# Recognition of Complexin-2 by a designed nanobody

The target was a 71-residue protein from Bacillota annotated as Complexin-2, possibly one domain of a larger chain. Its binding site was largely helical, with nonpolar side chains lying among polar and acidic ones.

Target sequence: MEYKYNPEDYEEVLCEYMTAFYRAYEEKNRLYMSAEMQHLYAETKYAMKEGDITTADREEMLMYFGGLIDD

Starting nanobody (VHH) sequence: EVQLVESGGGLVQPGGSLRLSCAASGFTFSKMYMSWVRQAPGKGLEWIGRISRRGETAYNPSLQSLVTISRDNSKNTLYLQMNSLRAEDTATYYCARSFWPNLDALDYWGQGTTVTVSS

Structure prediction before any mutation:
Amino acid sequence: MEYKYNPEDYEEVLCEYMTAFYRAYEEKNRLYMSAEMQHLYAETKYAMKEGDITTADREEMLMYFGGLIDD
Amino acid sequence: EVQLVESGGGLVQPGGSLRLSCAASGFTFSKMYMSWVRQAPGKGLEWIGRISRRGETAYNPSLQSLVTISRDNSKNTLYLQMNSLRAEDTATYYCARSFWPNLDALDYWGQGTTVTVSS
């Protein structure tokens, strides 16, 4: 399956959280996916405040990952 | 700017019905989970229910026979239908959004609309 966001394109902490989310997704583990969403929510906010991503980029990312939970 | 604006509150007699609306703007409504939460005067928050992006609902078991949550993605609007209202349903009713389905994920809330059930 092709993912929209490649963890390797992002800084260390965000990369780690994306990787963990994808692992939970492939394992069909909704509890772990939800836990990683909380990490992604916080870390993308930090990245946005640092200017690494825009507000629009962050919203699109969060909608994408949140949507995978309901797949 | 994310905005959620509730409407439809007011005074209603016991046994009556109300339909509350929540108008959303500033985000892609169709891709968000939406919840209704209420707070009675002097009480804590009580979760009413949630509706998923695809329209799947989940309700507080104590309220599920009295409420129906729906959404119209073409109008960016969330609805709460309440029936057989009682004095204990007097509260401020809030809509809120989240990116994922957990109760602790609600990140934007409306200002609330007040429902008063009194004879």

Residues are numbered sequentially along each chain, not by an antibody scheme. All structures and changes in binding were computed, and none was measured in the laboratory.

In the starting model, the binder's CDR3 loop set Phe99 against target Tyr41, Glu59, Leu62 and Met63, and Trp100 against target Ser34, Met37, Gln38, Tyr41 and Ile69. CDR1 and CDR2 met target Met63 and Asp70. Each variant was made by mutating the best binder so far, called the reference, and was compared with it.

## Ser52→Arg + Phe99→Ala

Ser52→Arg + Phe99→Ala was predicted to make the nanobody bind much worse. Binder Ser52 had only grazed target Asp70, whereas Phe99 had lain against target Tyr41, Glu59, Leu62 and Met63. The variant could not be placed reliably. A methyl group probably could not fill the space left by the ring, although the bulky new arginine may also have interfered.

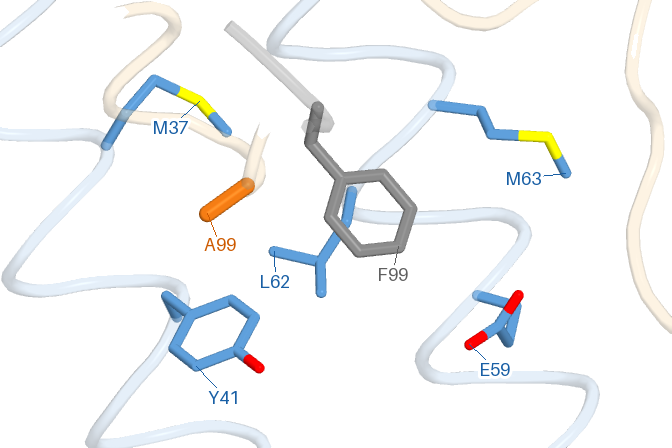
Phe99→Ala is overlaid on the reference pose near target Tyr41, Leu62 and Met63, with the old side chain gray, the new one orange and target residues blue. Only one of the repeated predictions is pictured each time, with dashes for its possible hydrogen bonds; only those that persist from model to model count as bonds in the text.

## Arg54→Asn + Arg97→Lys

In predicted binding, Arg54→Asn + Arg97→Lys was a large step backward. Binder Arg54 had donated a hydrogen bond to the backbone of target Asp70, and binder Arg97 had formed a salt bridge with target Glu59. Asparagine is shorter and neutral, while lysine keeps the charge without the planar guanidinium group. No dependable pose emerged, and the two effects could not be separated.

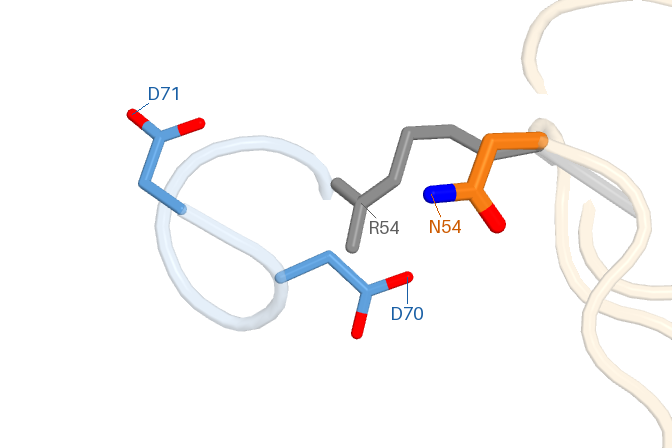
Arg54→Asn is overlaid on the reference pose beside target Asp70 and Asp71.

## Tyr33→Asn + Phe99→Asn

With Tyr33→Asn + Phe99→Asn, the expected result was a far looser binder than the reference. Small amides replaced both the ring that met target Asp70 and the ring lying against target Leu62 and Met63. The loss of packing surface plausibly explained why the model found no settled arrangement.

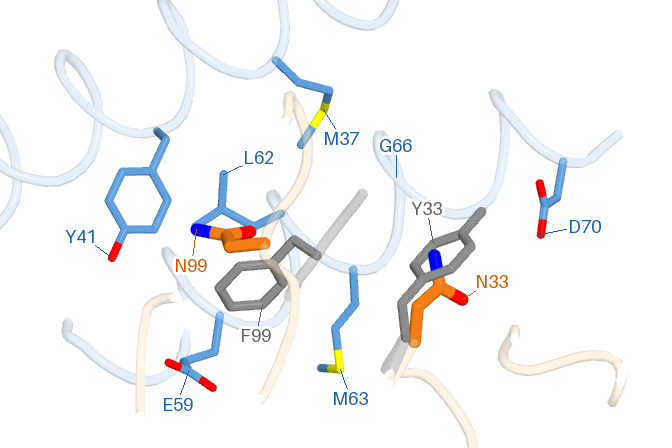
Tyr33→Asn + Phe99→Asn is superimposed on the reference pose with target Tyr41, Leu62, Met63 and Asp70.

## Asn102→Val

The computed effect of Asn102→Val on binding was about neutral. Binder Asn102 had hydrogen-bonded to target Ser34, which valine only brushed. That bond therefore appeared dispensable, as can happen when water competes for the same groups. The reference was kept.

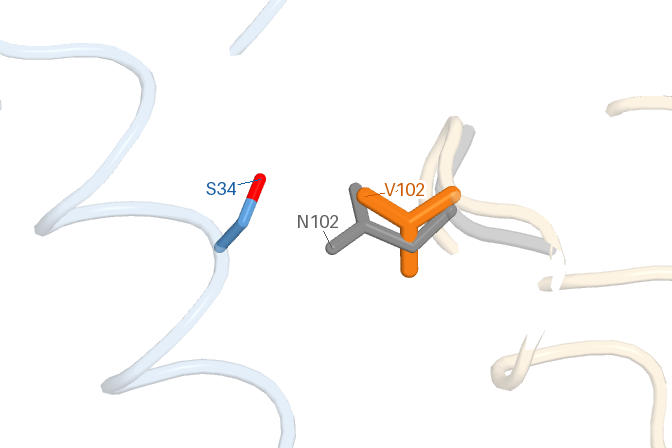
Asn102→Val is shown beside target Ser34.

## Pro101→Ile

Pro101→Ile made modelled binding much worse. Binder Pro101 had rested on target Ile69, and the variant's position was uncertain. Isoleucine is also nonpolar, so the cause may have been its branched bulk or an altered CDR3 backbone.

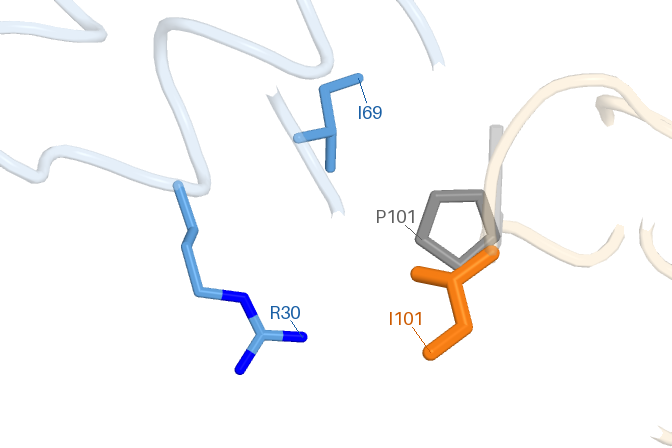
Pro101→Ile is shown with target Arg30 and Ile69.

## Trp100→Tyr

For predicted affinity, Trp100→Tyr was a major setback. Tyrosine still touched target Met37, Gln38 and Tyr41, but no longer Ser34 or Ile69. Binder Arg54 gained a salt bridge and a backbone hydrogen bond with target Asp70, without making up the difference. The broader indole seemed necessary to span this patch.

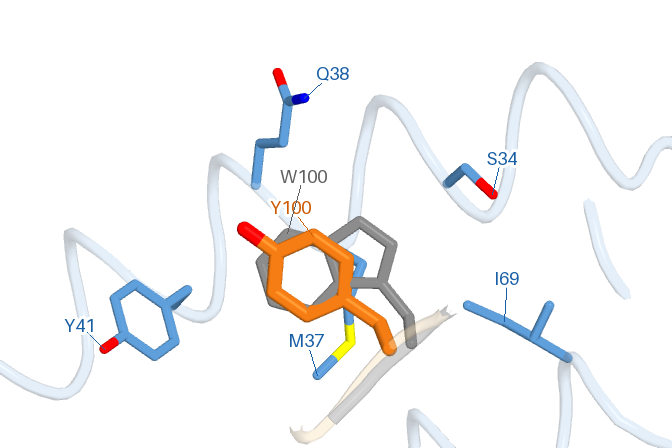
Trp100→Tyr is shown among target Ser34, Met37, Gln38, Tyr41 and Ile69.

## Tyr33→Asn

Evaluated alone, Tyr33→Asn gave a binder predicted to be looser than the reference. Tyrosine had both packed against target Asp70 and hydrogen-bonded to it, while the shorter asparagine scarcely reached it. Binder Arg53 acquired a salt bridge to that aspartate, and binder Trp100 lost contact with target Ser34. The penalty was milder than for Tyr33→Asn + Phe99→Asn, suggesting that binder Phe99 mattered in its own right.

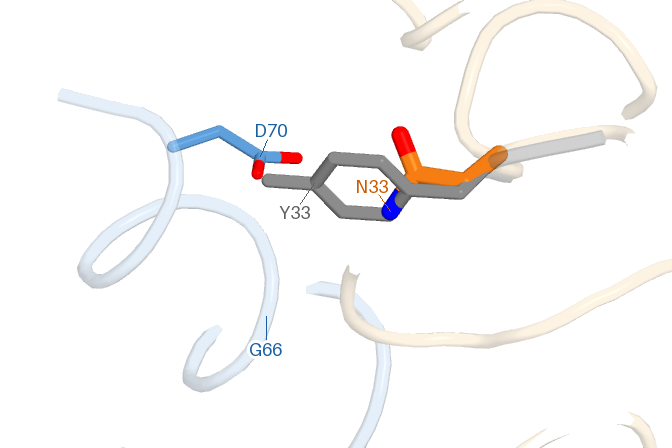
Tyr33→Asn is shown near target Gly66 and Asp70.

## Tyr33→Glu + Arg54→Leu

Judged against the reference, Tyr33→Glu + Arg54→Leu sharply reduced predicted binding. Both original residues had hydrogen-bonded to target Asp70. Glutamate would bring like charge toward it, and leucine's side chain cannot donate a hydrogen bond. Either could have been harmful, but there was no trustworthy pose to consult.

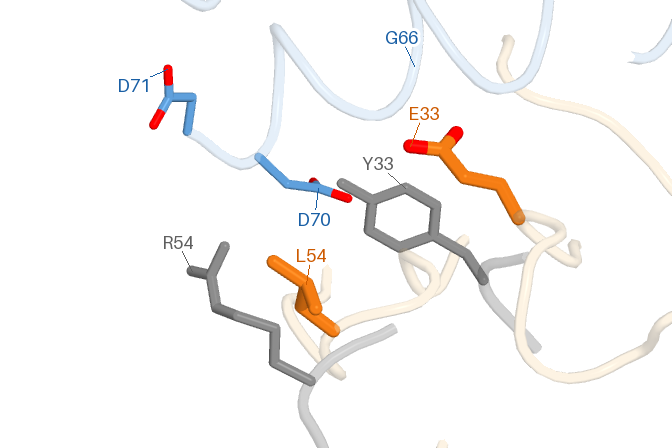
Tyr33→Glu + Arg54→Leu is shown with target Gly66, Asp70 and Asp71.

## Asn102→Tyr

Asn102→Tyr was predicted to make the nanobody bind worse. The ring leaned on target Ser34 in place of the former hydrogen bond. Binder Trp100 lost its own contact with that serine, and binder Arg53 lost its bond to the backbone of target Met63. Since valine had been tolerated here, crowding was a likelier cause than the missing amide.

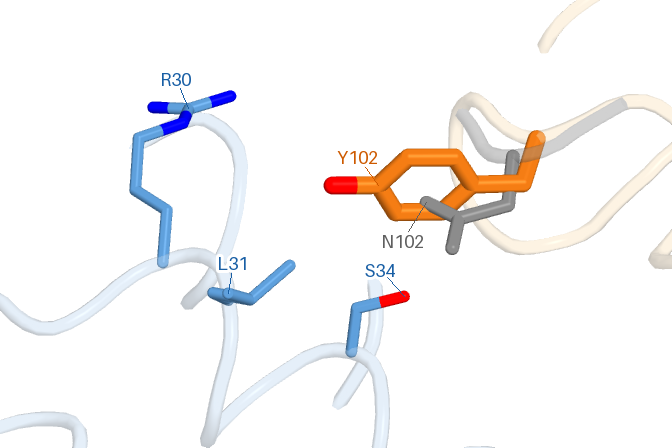
Asn102→Tyr is shown beside target Arg30, Leu31 and Ser34.

## Phe27→Trp

In modelled binding, Phe27→Trp was a step backward. Neither ring made steady contact with the target, although binder Arg53 newly packed against target Asp70. The contacts did not explain the decline.

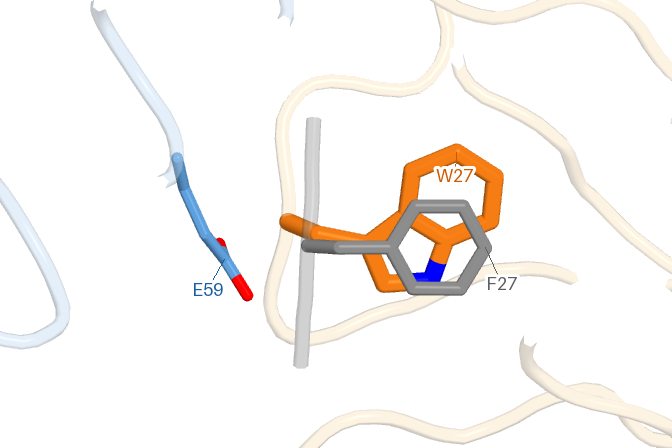
Phe27→Trp is shown with target Glu59.

## Arg53→Tyr

Arg53→Tyr produced a binder expected to hold the target far more loosely. The arginine had hydrogen-bonded to the backbone of target Met63, and the variant had no well-defined placement. A rigid, neutral ring was probably a poor substitute for a flexible cation near the target's acidic end.

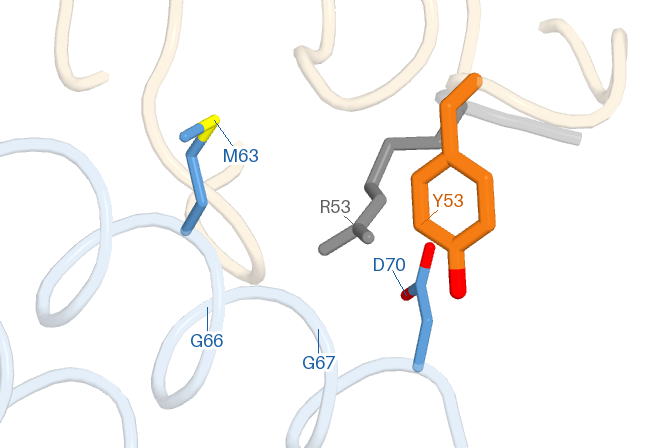
Arg53→Tyr is overlaid on the reference pose near target Met63, Gly66, Gly67 and Asp70.

## Phe27→His + Asp107→Ile

The computed effect of Phe27→His + Asp107→Ile was a large reduction in binding. Binder Asp107 had touched target Tyr41 and made a hydrogen bond to it that an isoleucine side chain cannot form. Binder Phe27 lay off the interface, but histidine might have disturbed CDR1 from within. The pose was uncertain, and neither mutation could be singled out.

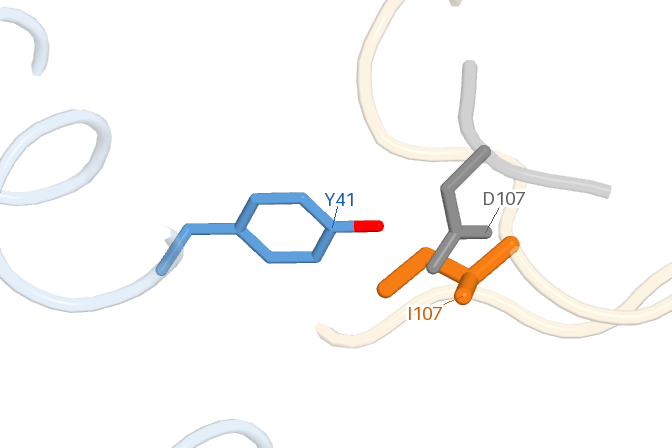
Asp107→Ile is shown beside target Tyr41.

## Leu103→Ala + Ala105→Phe

Leu103→Ala + Ala105→Phe was predicted to make the nanobody bind better, and this variant became the reference. Binder position 103 had no lasting target contact before or after, whereas Phe105 reached target Gln38 and Tyr41, which alanine had not. Binder Trp100 gained a hydrogen bond to target Ser34 as binder Asn102 lost its own, and binder Asp107 gave up its bond to target Tyr41. The added aromatic packing plausibly outweighed these losses, though neither mutation was tested alone.

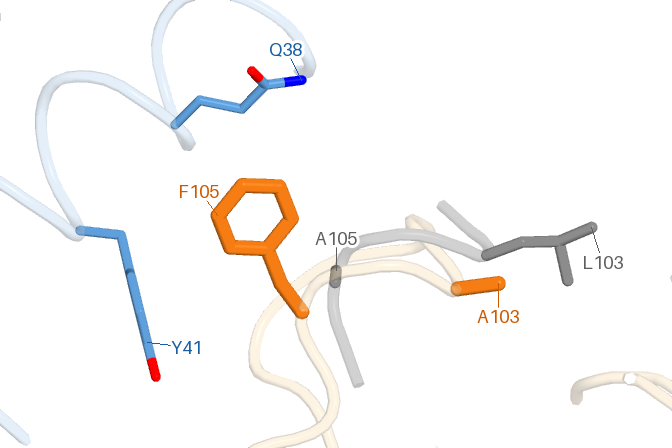
Leu103→Ala + Ala105→Phe is shown with target Gln38 and Tyr41.

## Pro101→Asp

In predicted binding, Pro101→Asp was a large improvement, and it was carried forward into the reference. Aspartate gave up proline's contact with target Ile69 and found no steady partner on the target. Elsewhere, binder Arg53 moved its backbone-directed hydrogen bond from target Met63 to Gly66 and gained a salt bridge with target Asp70. Binder Tyr33, which in the preceding reference had bonded to the backbone of target Gly66, now bonded to target Asp70, while binder Ser52 lost its bond there.

The benefit thus appeared indirect. A small, polar residue may have let CDR3 settle in a way that neither proline nor isoleucine allowed.

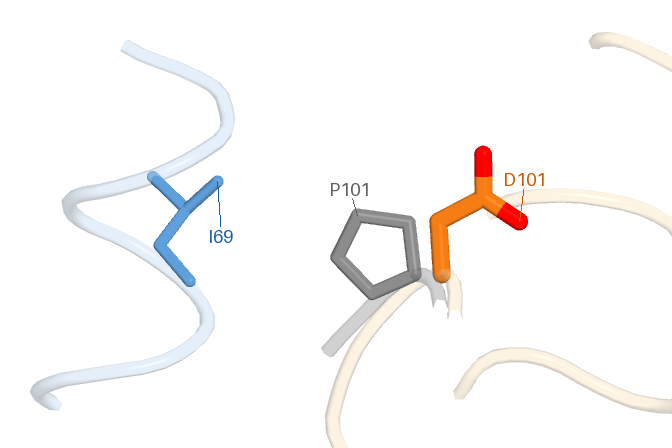
Pro101→Asp is shown near target Ile69.

## Arg97→Phe + Asp107→Glu

With Arg97→Phe + Asp107→Glu, the modelled binder was much looser than the new reference. Phenylalanine forfeited the salt bridge to target Glu59 and made no lasting contact instead. Where binder Asp107 had only skimmed target Tyr41, glutamate packed against it, hydrogen-bonded to it and paired with target Arg58. A decline despite these gains pointed to the loss of binder Arg97, without proving it responsible.

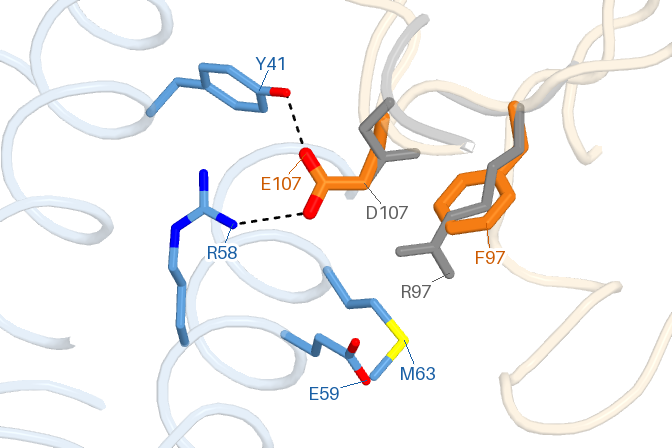
Arg97→Phe + Asp107→Glu is shown with target Tyr41, Arg58, Glu59 and Met63.

## Lys31→Ile

Relative to the reference, Lys31→Ile greatly reduced predicted binding. Isoleucine packed against target Met63 as lysine had, but neighboring binder Met32 lost its contact with that residue. Branching close to the backbone may have shifted CDR1, although the contacts only partly explained so large an effect.

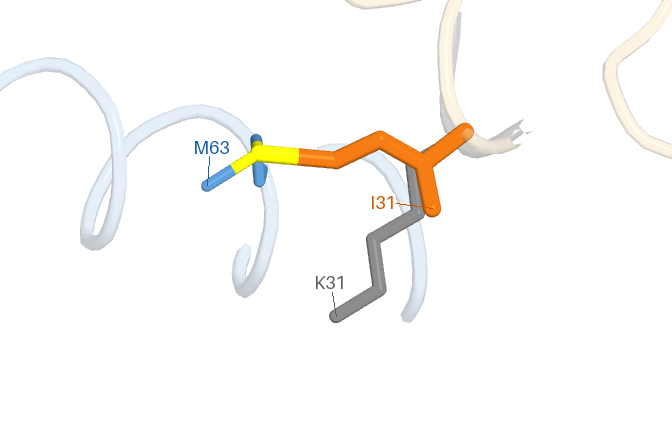
Lys31→Ile is shown beside target Met63.

## Trp100→Tyr + Phe105→Ser

Trp100→Tyr + Phe105→Ser was predicted to make binding much worse. Tyrosine retained target Met37, Gln38 and Ile69 but lost target Ser34, including the hydrogen bond, and Tyr41. Serine abandoned the phenylalanine's packing against target Gln38 and Tyr41. Binder Asp107 came to rest on that tyrosine, while binder Lys31 left target Met63. Shrinking both aromatic residues probably removed too much contact surface, consistent with the earlier result for Trp100→Tyr alone.

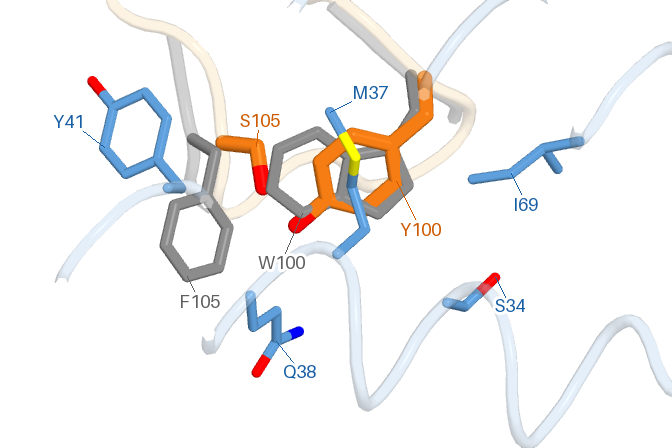
Trp100→Tyr + Phe105→Ser is shown among target Ser34, Met37, Gln38, Tyr41 and Ile69.

## The resulting binder and the target's preferences

The best design carried Leu103→Ala + Ala105→Phe + Pro101→Asp. It had a confidently modelled interface and was predicted to bind far better than the starting nanobody.

Final sequence: EVQLVESGGGLVQPGGSLRLSCAASGFTFSKMYMSWVRQAPGKGLEWIGRISRRGETAYNPSLQSLVTISRDNSKNTLYLQMNSLRAEDTATYYCARSFWDNADFLDYWGQGTTVTVSS

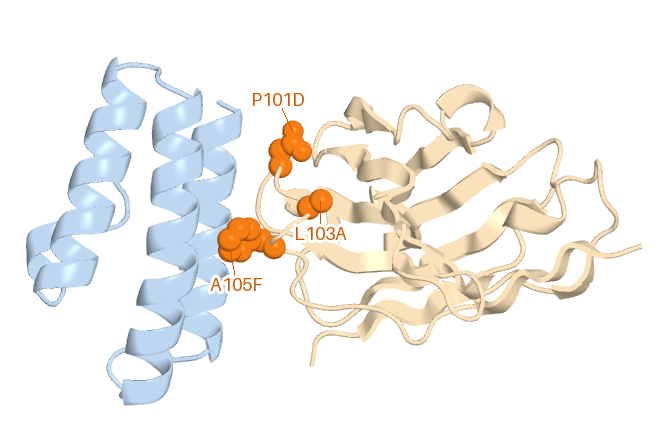
The final complex is shown with the target pale blue, the binder pale orange and the mutated side chains as orange spheres.

The predictions favored an aromatic CDR3 surface around target Tyr41: Phe99 extending to target Leu62 and Met63, Trp100 spanning target Ser34 to Ile69, and Phe105, introduced together with Ala103, covering target Gln38. Aspartate was preferred at binder position 101, while position 102 accepted asparagine or valine.

Around this core, the favored binder met acidic groups with cations and hydrogen-bond donors. Its Arg97 paired with target Glu59, and its Tyr33, Arg53 and Arg54 converged on target Asp70, although binder positions 54, 97 and 99 were only ever changed alongside another. Binder Thr28, Lys31 and Met32 gathered around target Met63.

The predictions argued against shrinking the interface aromatics or replacing those arginines. They also disfavored isoleucine at binder position 31 or 101, tyrosine at 102 and tryptophan at 27.